Researcher: The target is a RelE/StbE family addiction module toxin from Roseococcus, possibly a single domain of it, and the binder is a nanobody.

Target sequence: MSGELPVHWSPAALRDLDGVLAYLTAQNPLAAERLVEEILDASDSLATLAHRGKPGRVPGTREMLTDRPYVLVYRVEEGQGVRVLRLWHAAIIR

Starting nanobody: QVQLVESGGGLVQPGGSLRLSCAASGFTFLLFTMNWYRQVPGQGLEWVTSIENDGSAYYADSVKGRFTVSRDNPKSTVSLQMNSLKPEDTGVYYCMAENRLNPDIRHWGQGTQVTVSS

Predicted complex (target, then binder):
């Protein structure tokens, strides 16, 4: 019985997060640190709780909403674990 | 452009102290675990210490109690305070950044020489 799946972020997802953090660090460094903690916690939870995400807007993906209205878009890849594909701000519909 | 630049190395007598610094740029520092490694002459690369984005620090047994790692996230710097230095601490010290969300992404500095000798 595997207890945890590996969780890896795609280059696109990392670019999404980098953009948000670059902006936030310039404006409010403490908020950037809190966002990192929230994102790391959400990402770590996918190791055991990936099934709790809602079916995503993109076929084959799931979505997990974080506390600071970001959405992790991810795919559970059988035999490989969880791949985080994008990070979207819930207020920006794209 | 990614850069990691180590500084603070030098020649020191046994029992002395040095403080190393690593200045980072070109990547999102908050997402990286920062590490110090050293290469001892005639030996391989040895892990010395790691510090996570939240300040949680880990040390090799050979340096526990003598070395203290710290990081300044707003300034994107990592420091290594080395006390009670011994000749076996002699080597080139490298700063290494590893992405917490994708460990395949790693960046290495050029290294700074530490020499502990009478």
């Amino acid at each position: 019985m595997s207890g945890e799946l590996p969780v890896h972020w795609s280059p696109a997802a990392l670019r999404d997060l980098d953009g948000v953090l670059a902006y936030l660090t310039a404006q409010n460094p403490l908020a950037a640190e809190r966002l990192v903690e929230e994102i790391l916690d959400a990402s770590d939870s996918l190791a055991t709780l990936a099934h709790r995400g809602k079916p995503g807007r993109v076929p084959g993906t799931r979505e997990m909403l974080t506390d600071r209205p970001y959405v992790l878009v991810y795919r559970v890849e059988e035999g490989q674990g969880v791949r985080v594909l994008r990070l979207w701000h819930a207020a920006i519909i794209r | 452009q990614v850069q990691l630049v180590e500084s603070g190395g030098g020649l020191v007598q046994p029992g002395g102290s040095l403080r190393l610094s690593c200045a980072a740029s070109g990547f999102t520092f908050l997402l990286f675990t920062m590490n110090w490694y050293r290469q001892v002459p005639g030996q391989g690369l040895e892990w010395v210490t790691s510090i996570e984005n939240d300040g949680s620090a880990y040390y090799a047994d050979s340096v526990k109690g003598r070395f203290t790692v710290s990081r300044d996230n707003p300034k994107s710097t990592v420091s290594l305070q080395m006390n009670s230095l011994k000749p076996e601490d002699t080597g080139v010290y490298y700063c290494m950044a590893e992405n917490r969300l994708n460990p395949d992404i790693r960046h290495w500095g050029q290294g700074t020489q530490v020499t502990v000798s009478s």

How does this design sit?

Modeller: All structures and binding effects here are computed, not measured. Numbering is sequential along each chain, without an antibody scheme. In the binder's CDR1, Thr28, Leu30 and Leu31 lie against the target's helices around Leu21 and Val36. In CDR3, Arg100 forms a salt bridge with target Asp44, while Leu101, Asn102 and Pro103 meet the target strand carrying His8 and Trp9.

Researcher: What does T28S+T33S do? Binder Thr28 hydrogen-bonds to target Asp18 and touches Leu21, while binder Thr33 makes no consistent contact.

Modeller: The pair is strongly disfavored by the calculation, and no reliable pose emerges. Each serine lacks a methyl group, which might matter for packing or loop shape, but neither mutation can be blamed individually.

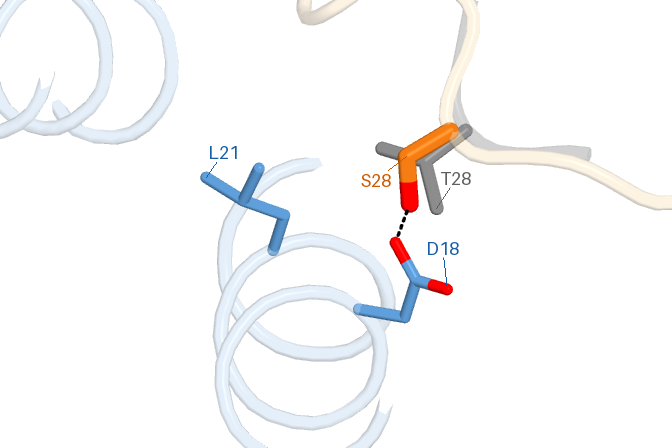
T28S beside target Asp18 and Leu21, with the old side chain gray, the new one orange and target residues blue. The close-ups each come from a single predicted structure, whose polar contacts are dashed; the text follows the consensus of the predictions, so the two can differ.

Researcher: Back on the starting design, what about L31Y? That leucine rests on the target's Leu17, Leu21 and Val36.

Modeller: Predicted binding is improved, making this the best design so far. Tyr31 packs against target Leu14, Leu17, Asp18 and Leu21 and hydrogen-bonds to Asp18. A ring with a polar tip seems to suit a hydrophobic patch bordered by an acid.

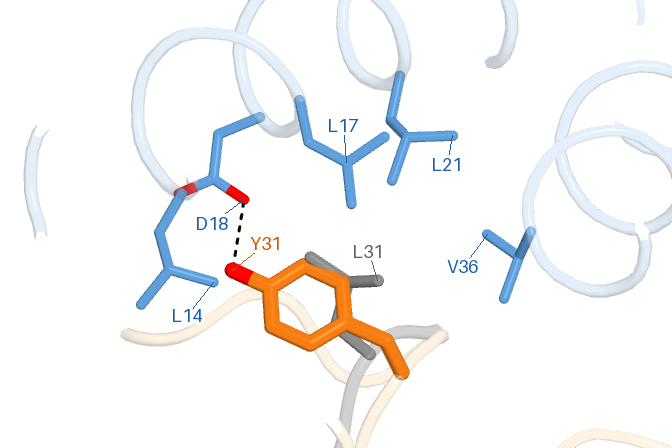
L31Y among target Leu14, Leu17, Asp18, Leu21 and Val36.

Researcher: With Tyr31 kept, the next step is L30R. Leu30 touches the target's Ala32, Glu33 and Val36.

Modeller: It is expected to be a weaker binder. Arg30 hydrogen-bonds to target Thr25 and keeps Val36, but leaves Ala32 and Glu33. The long, charged chain probably fits less snugly than leucine.

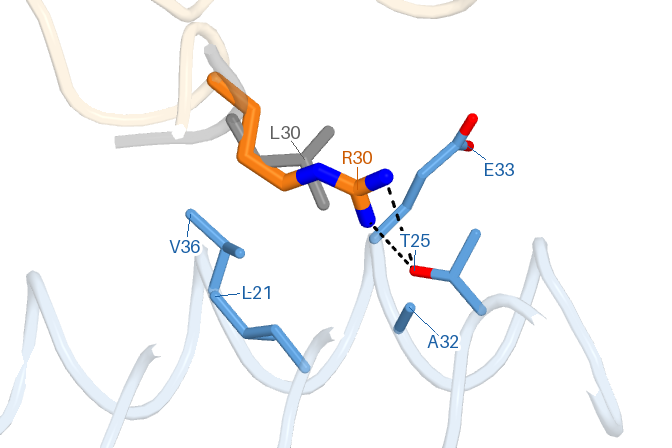
L30R near target Leu21, Thr25, Ala32, Glu33 and Val36.

Researcher: And E52R+L101P? Glu52, in CDR2, has no stable contact. Leu101 packs against target Trp9, Leu14 and Leu40, with a backbone-to-backbone hydrogen bond to Trp9.

Modeller: The pair is predicted to be advantageous, and both are carried forward. Arg52 forms salt bridges with target Glu37 and Asp41, and Pro101 keeps the leucine's contacts. CDR1 also adjusts: Thr28 loses its bond to target Asp18, Leu30 trades Ala32 and Val36 for Leu21, and Tyr31 gains Val36 and the Asp18 backbone. Reversing a charge beside an acidic helix is a plausible cause, though this step cannot separate the mutations.

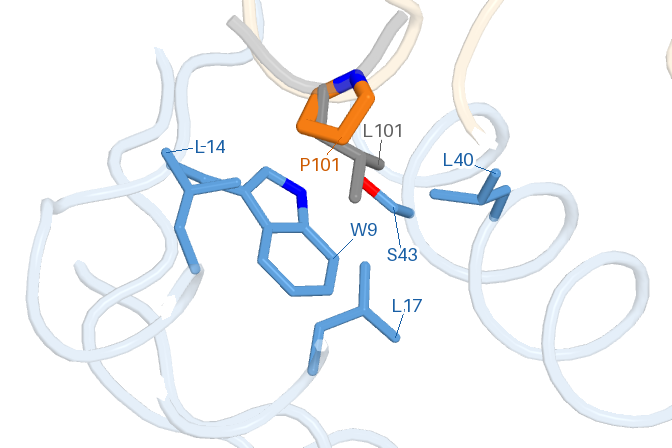
L101P with target Trp9, Leu14, Leu17, Leu40 and Ser43.

Researcher: What if R52Q replaces the arginine that pairs with target Glu37 and Asp41?

Modeller: Predicted binding is sharply reduced, with no trustworthy pose. Glutamine can hydrogen-bond but cannot form salt bridges, so the positive charge appears important. Arg52 stays.

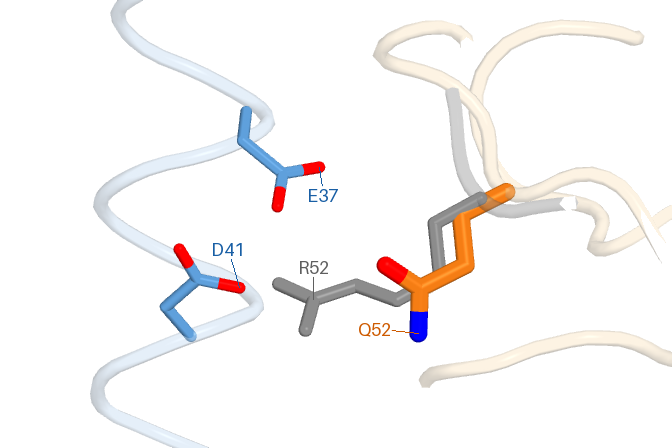
R52Q by target Glu37 and Asp41.

Researcher: How about P101G? The proline lies against target Trp9, Leu14 and Leu40 and bonds to the Trp9 backbone.

Modeller: That is predicted to be very damaging, and the binder cannot be placed with confidence. Glycine offers no side chain to this hydrophobic patch and probably loosens the loop too.

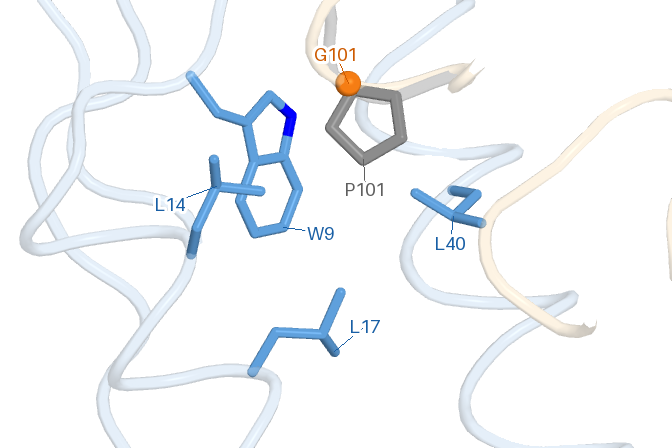
P101G facing target Trp9, Leu14, Leu17 and Leu40.

Researcher: Next is N53I. Binder Asn53 touches target Glu37 and hydrogen-bonds to it.

Modeller: Predicted binding is essentially unchanged, so Asn53 remains. Isoleucine keeps the packing without the hydrogen bond, suggesting that this bond adds little.

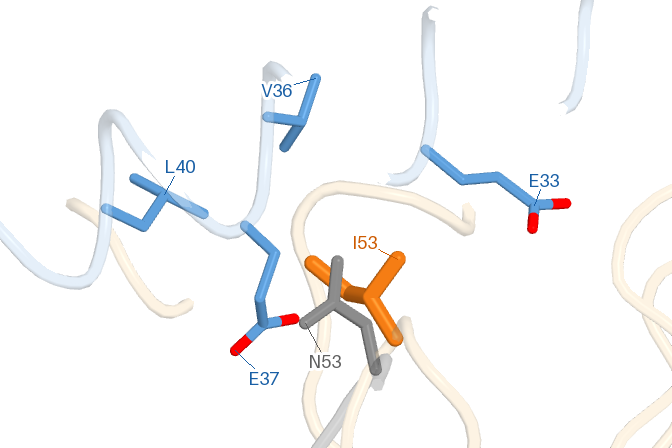
N53I near target Glu33, Val36, Glu37 and Leu40.

Researcher: What about L30N+R100Y? Leu30 now touches target Leu21 and Glu33. Arg100 lies on target Leu40 and forms salt bridges with Glu37, Asp41 and Asp44.

Modeller: The calculation strongly disfavors the pair and settles on no dependable pose. A hydrophobic side chain and a positive charge disappear together, and either loss could be responsible.

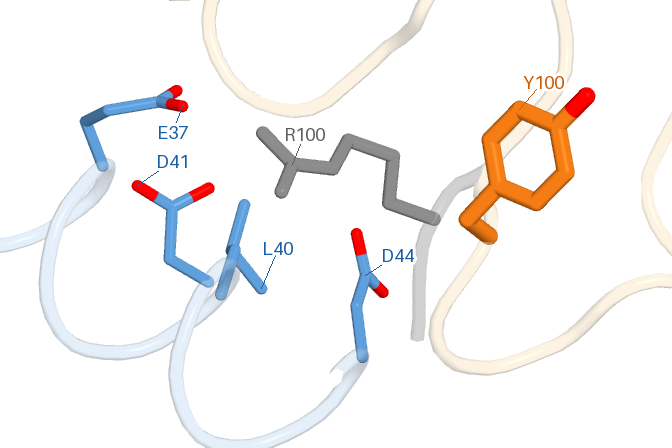
R100Y, overlaid on the earlier design's pose, with target Glu37, Leu40, Asp41 and Asp44.

Researcher: And R52K, again at the arginine bridging target Glu37 and Asp41?

Modeller: It is predicted to be tolerated, without a gain, so arginine stays. Lysine makes the same salt bridges, while binder Asn53 moves its hydrogen bond from target Glu37 to the Glu33 backbone. Set beside glutamine, this suggests that charge matters more than the exact side chain.

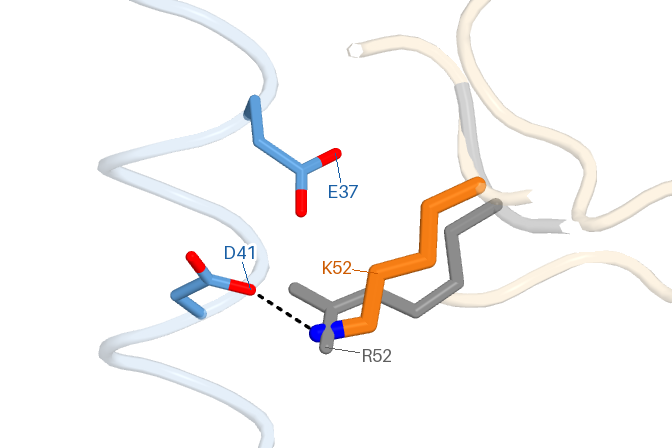
R52K with target Glu37 and Asp41.

Researcher: What does L30H do to the leucine sitting on target Leu21 and Glu33?

Modeller: It is expected to be a much weaker binder. His30 keeps only Glu33. Binder Tyr31 loses target Val36 and its bond to the Asp18 backbone, although Pro103 gains target His8. The polar ring seems to fit poorly and unsettle its neighbor.

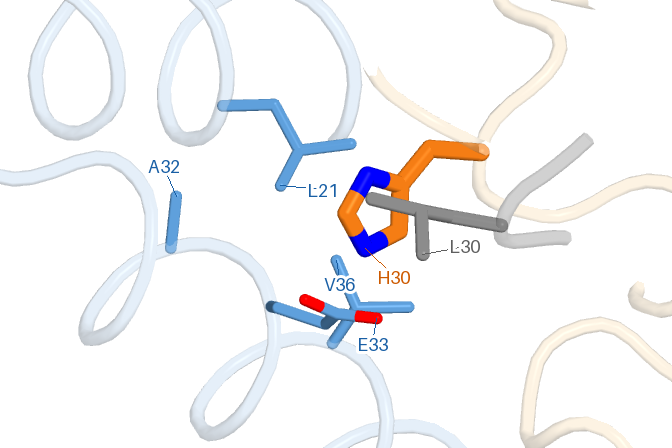
L30H near target Leu21, Ala32, Glu33 and Val36.

Researcher: The next step is D54Q. Binder Asp54 lies against target Glu37, with their negative charges close together.

Modeller: This is favored by the calculation and becomes the best design so far. Gln54 packs along target Glu33, Arg34 and Glu37. Binder Arg52 switches a salt bridge from Glu37 to Asp44, and Asn53 loses its hydrogen bond to Glu37. Relief of repulsion is the likely reason, perhaps helped by glutamine's longer reach.

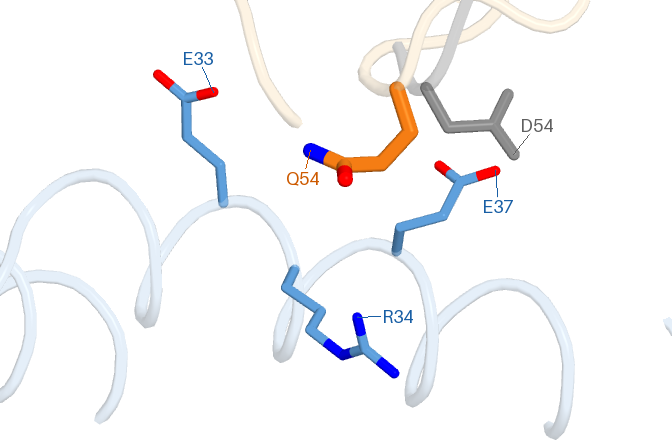
D54Q against target Glu33, Arg34 and Glu37.

Researcher: With Gln54 in place, what about N53H? Asn53 now simply rests on target Glu37.

Modeller: The mutation is predicted to be harmful. His53 touches target Val36 and Glu37 and hydrogen-bonds to the Glu37 side chain and the backbones of Glu33 and Glu37. Binder Gln54 also gains a bond to the Glu33 backbone. However, the binder's framework residue Asn73 loses its hydrogen bond and packing with Glu33. That may offset the gains, but the contacts give no clear explanation.

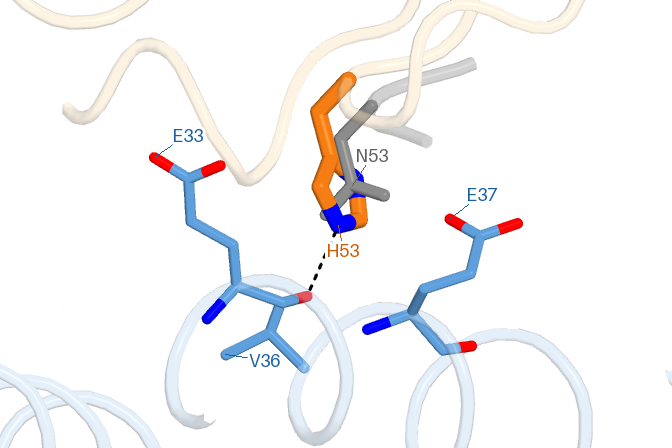
N53H with target Glu33, Val36 and Glu37.

Researcher: P101L restores the original residue, where proline meets target Trp9, Leu14 and Leu40. What happens?

Modeller: It is predicted to be harmless but no better, so proline stays. Leucine keeps those contacts and the backbone bond, and adds target Leu17. Binder Pro103 gains target His8, while Asn102 loses its bond to the Trp9 backbone. Either hydrophobic residue seems to serve, which points to Arg52 as the source of the earlier joint gain.

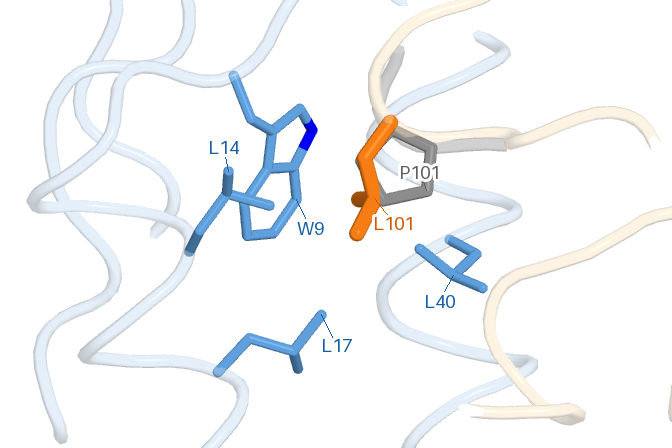
P101L among target Trp9, Leu14, Leu17 and Leu40.

Researcher: And T28W? By now Thr28 only grazes target Leu21.

Modeller: Predicted binding is greatly reduced. Trp28 reaches target Ala22 and binder Arg52 regains its salt bridge with Glu37, but Leu30 loses target Leu21 and Tyr31 loses Val36. The bulky ring probably pushes CDR1 out of position.

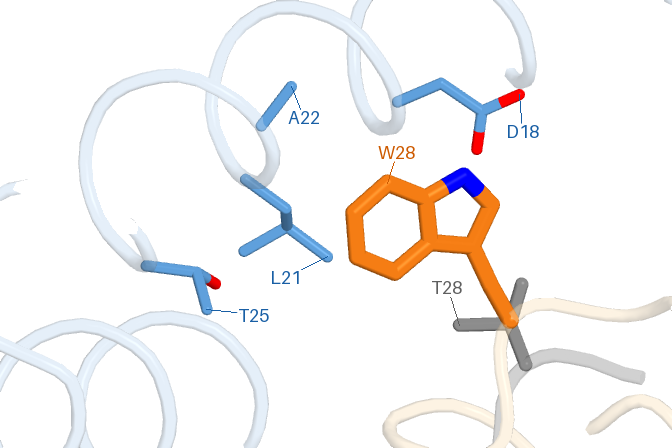
T28W near target Asp18, Leu21, Ala22 and Thr25.

Researcher: What about L30Y+R100Y? Leu30 still touches target Leu21 and Glu33, and Arg100 meets Glu37, Leu40, Asp41 and Asp44.

Modeller: Together they are predicted to be very harmful, and the pose is uncertain. Tyrosine cannot replace arginine's salt bridges, but the change at position 30 could also account for the result.

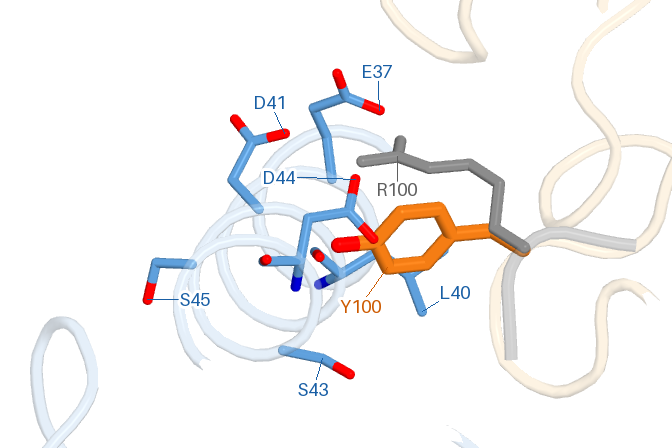
R100Y, superimposed on the earlier design's pose, with target Glu37, Leu40, Asp41, Ser43, Asp44 and Ser45.

Researcher: Then take L30Y alone, replacing the leucine against target Leu21 and Glu33.

Modeller: It too is expected to be a far weaker binder. Tyr30 keeps both contacts, but Tyr31 loses target Val36 and the Asp18 backbone bond, as it does beside histidine. Binder Asn53 swaps packing on target Glu37 for a hydrogen bond. A ring at position 30 apparently disturbs Tyr31, and the cost of R100Y alone remains unknown.

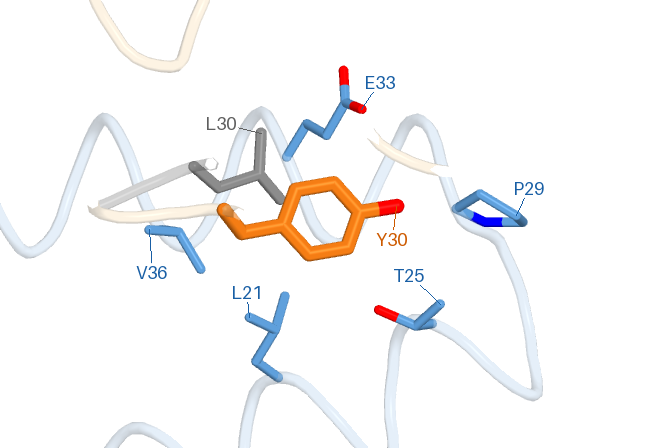
L30Y with target Leu21, Thr25, Pro29, Glu33 and Val36.

Researcher: What does D104Q do? Binder Asp104 just brushes target His8.

Modeller: Predicted binding is about the same, and Asp104 stays. Gln104 makes no lasting contact. Removing this acid probably matters little because, unlike Asp54, it is not pressed against a target acid.

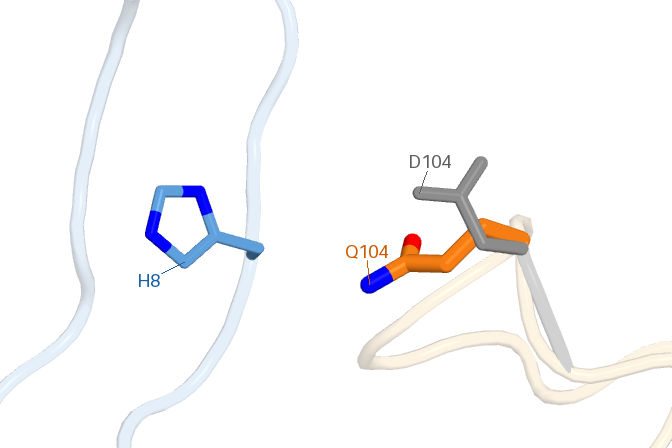
D104Q beside target His8.

Researcher: And T28I+Q54Y? Thr28 lightly touches target Leu21, and Gln54 lies along Glu33, Arg34 and Glu37.

Modeller: The pair is disfavored by the calculation. Ile28 only skims target Asp18 and Leu21. Tyr54 keeps Arg34 and Glu37 but loses Glu33, while binder Arg52 regains its salt bridge with Glu37. Either larger side chain might fit less well, and their effects cannot be separated.

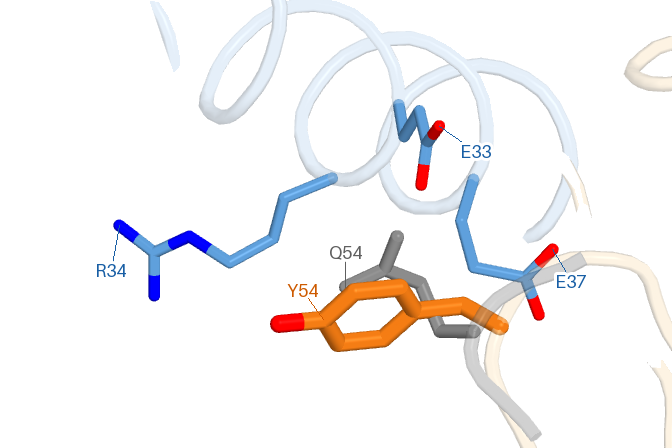
Q54Y against target Glu33, Arg34 and Glu37.

Researcher: Which design comes out best overall?

Modeller: The one carrying L31Y+E52R+D54Q+L101P. It is expected to be a much stronger binder than the start, and its interface is predicted with confidence.

Final sequence: QVQLVESGGGLVQPGGSLRLSCAASGFTFLYFTMNWYRQVPGQGLEWVTSIRNQGSAYYADSVKGRFTVSRDNPKSTVSLQMNSLKPEDTGVYYCMAENRPNPDIRHWGQGTQVTVSS

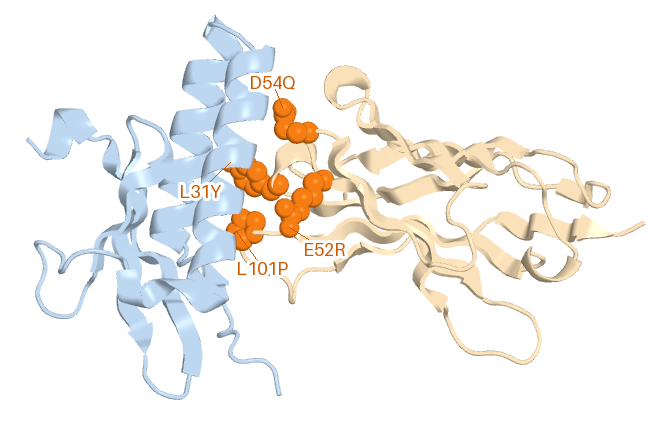
The whole final complex, with the target pale blue, the binder pale orange and side chains that differ from the start as orange spheres.

Researcher: So what does this target want from a binder?

Modeller: The predictions favor positive charge facing the target's acidic stripe of Glu37, Asp41 and Asp44. Binder position 52 takes arginine or lysine, and Arg100 bridges the same acids, although it is never changed alone. Nearby, neutral glutamine is favored over aspartate at position 54.

They also favor covering the target's hydrophobic surface. Binder Tyr31 lies on Leu17, Leu21 and Val36 while bonding to Asp18, with Leu30 preferred beside it. Proline or leucine at binder position 101 covers target Trp9, Leu14 and Leu40 and bonds to the Trp9 backbone. Binder position 53 accepts asparagine or isoleucine, and 104 aspartate or glutamine.

On the binder, the predictions argue against tryptophan at 28, rings or arginine at 30, glutamine at 52, histidine at 53 and glycine at 101. A new contact is no guarantee of better predicted binding, particularly when neighboring residues lose theirs.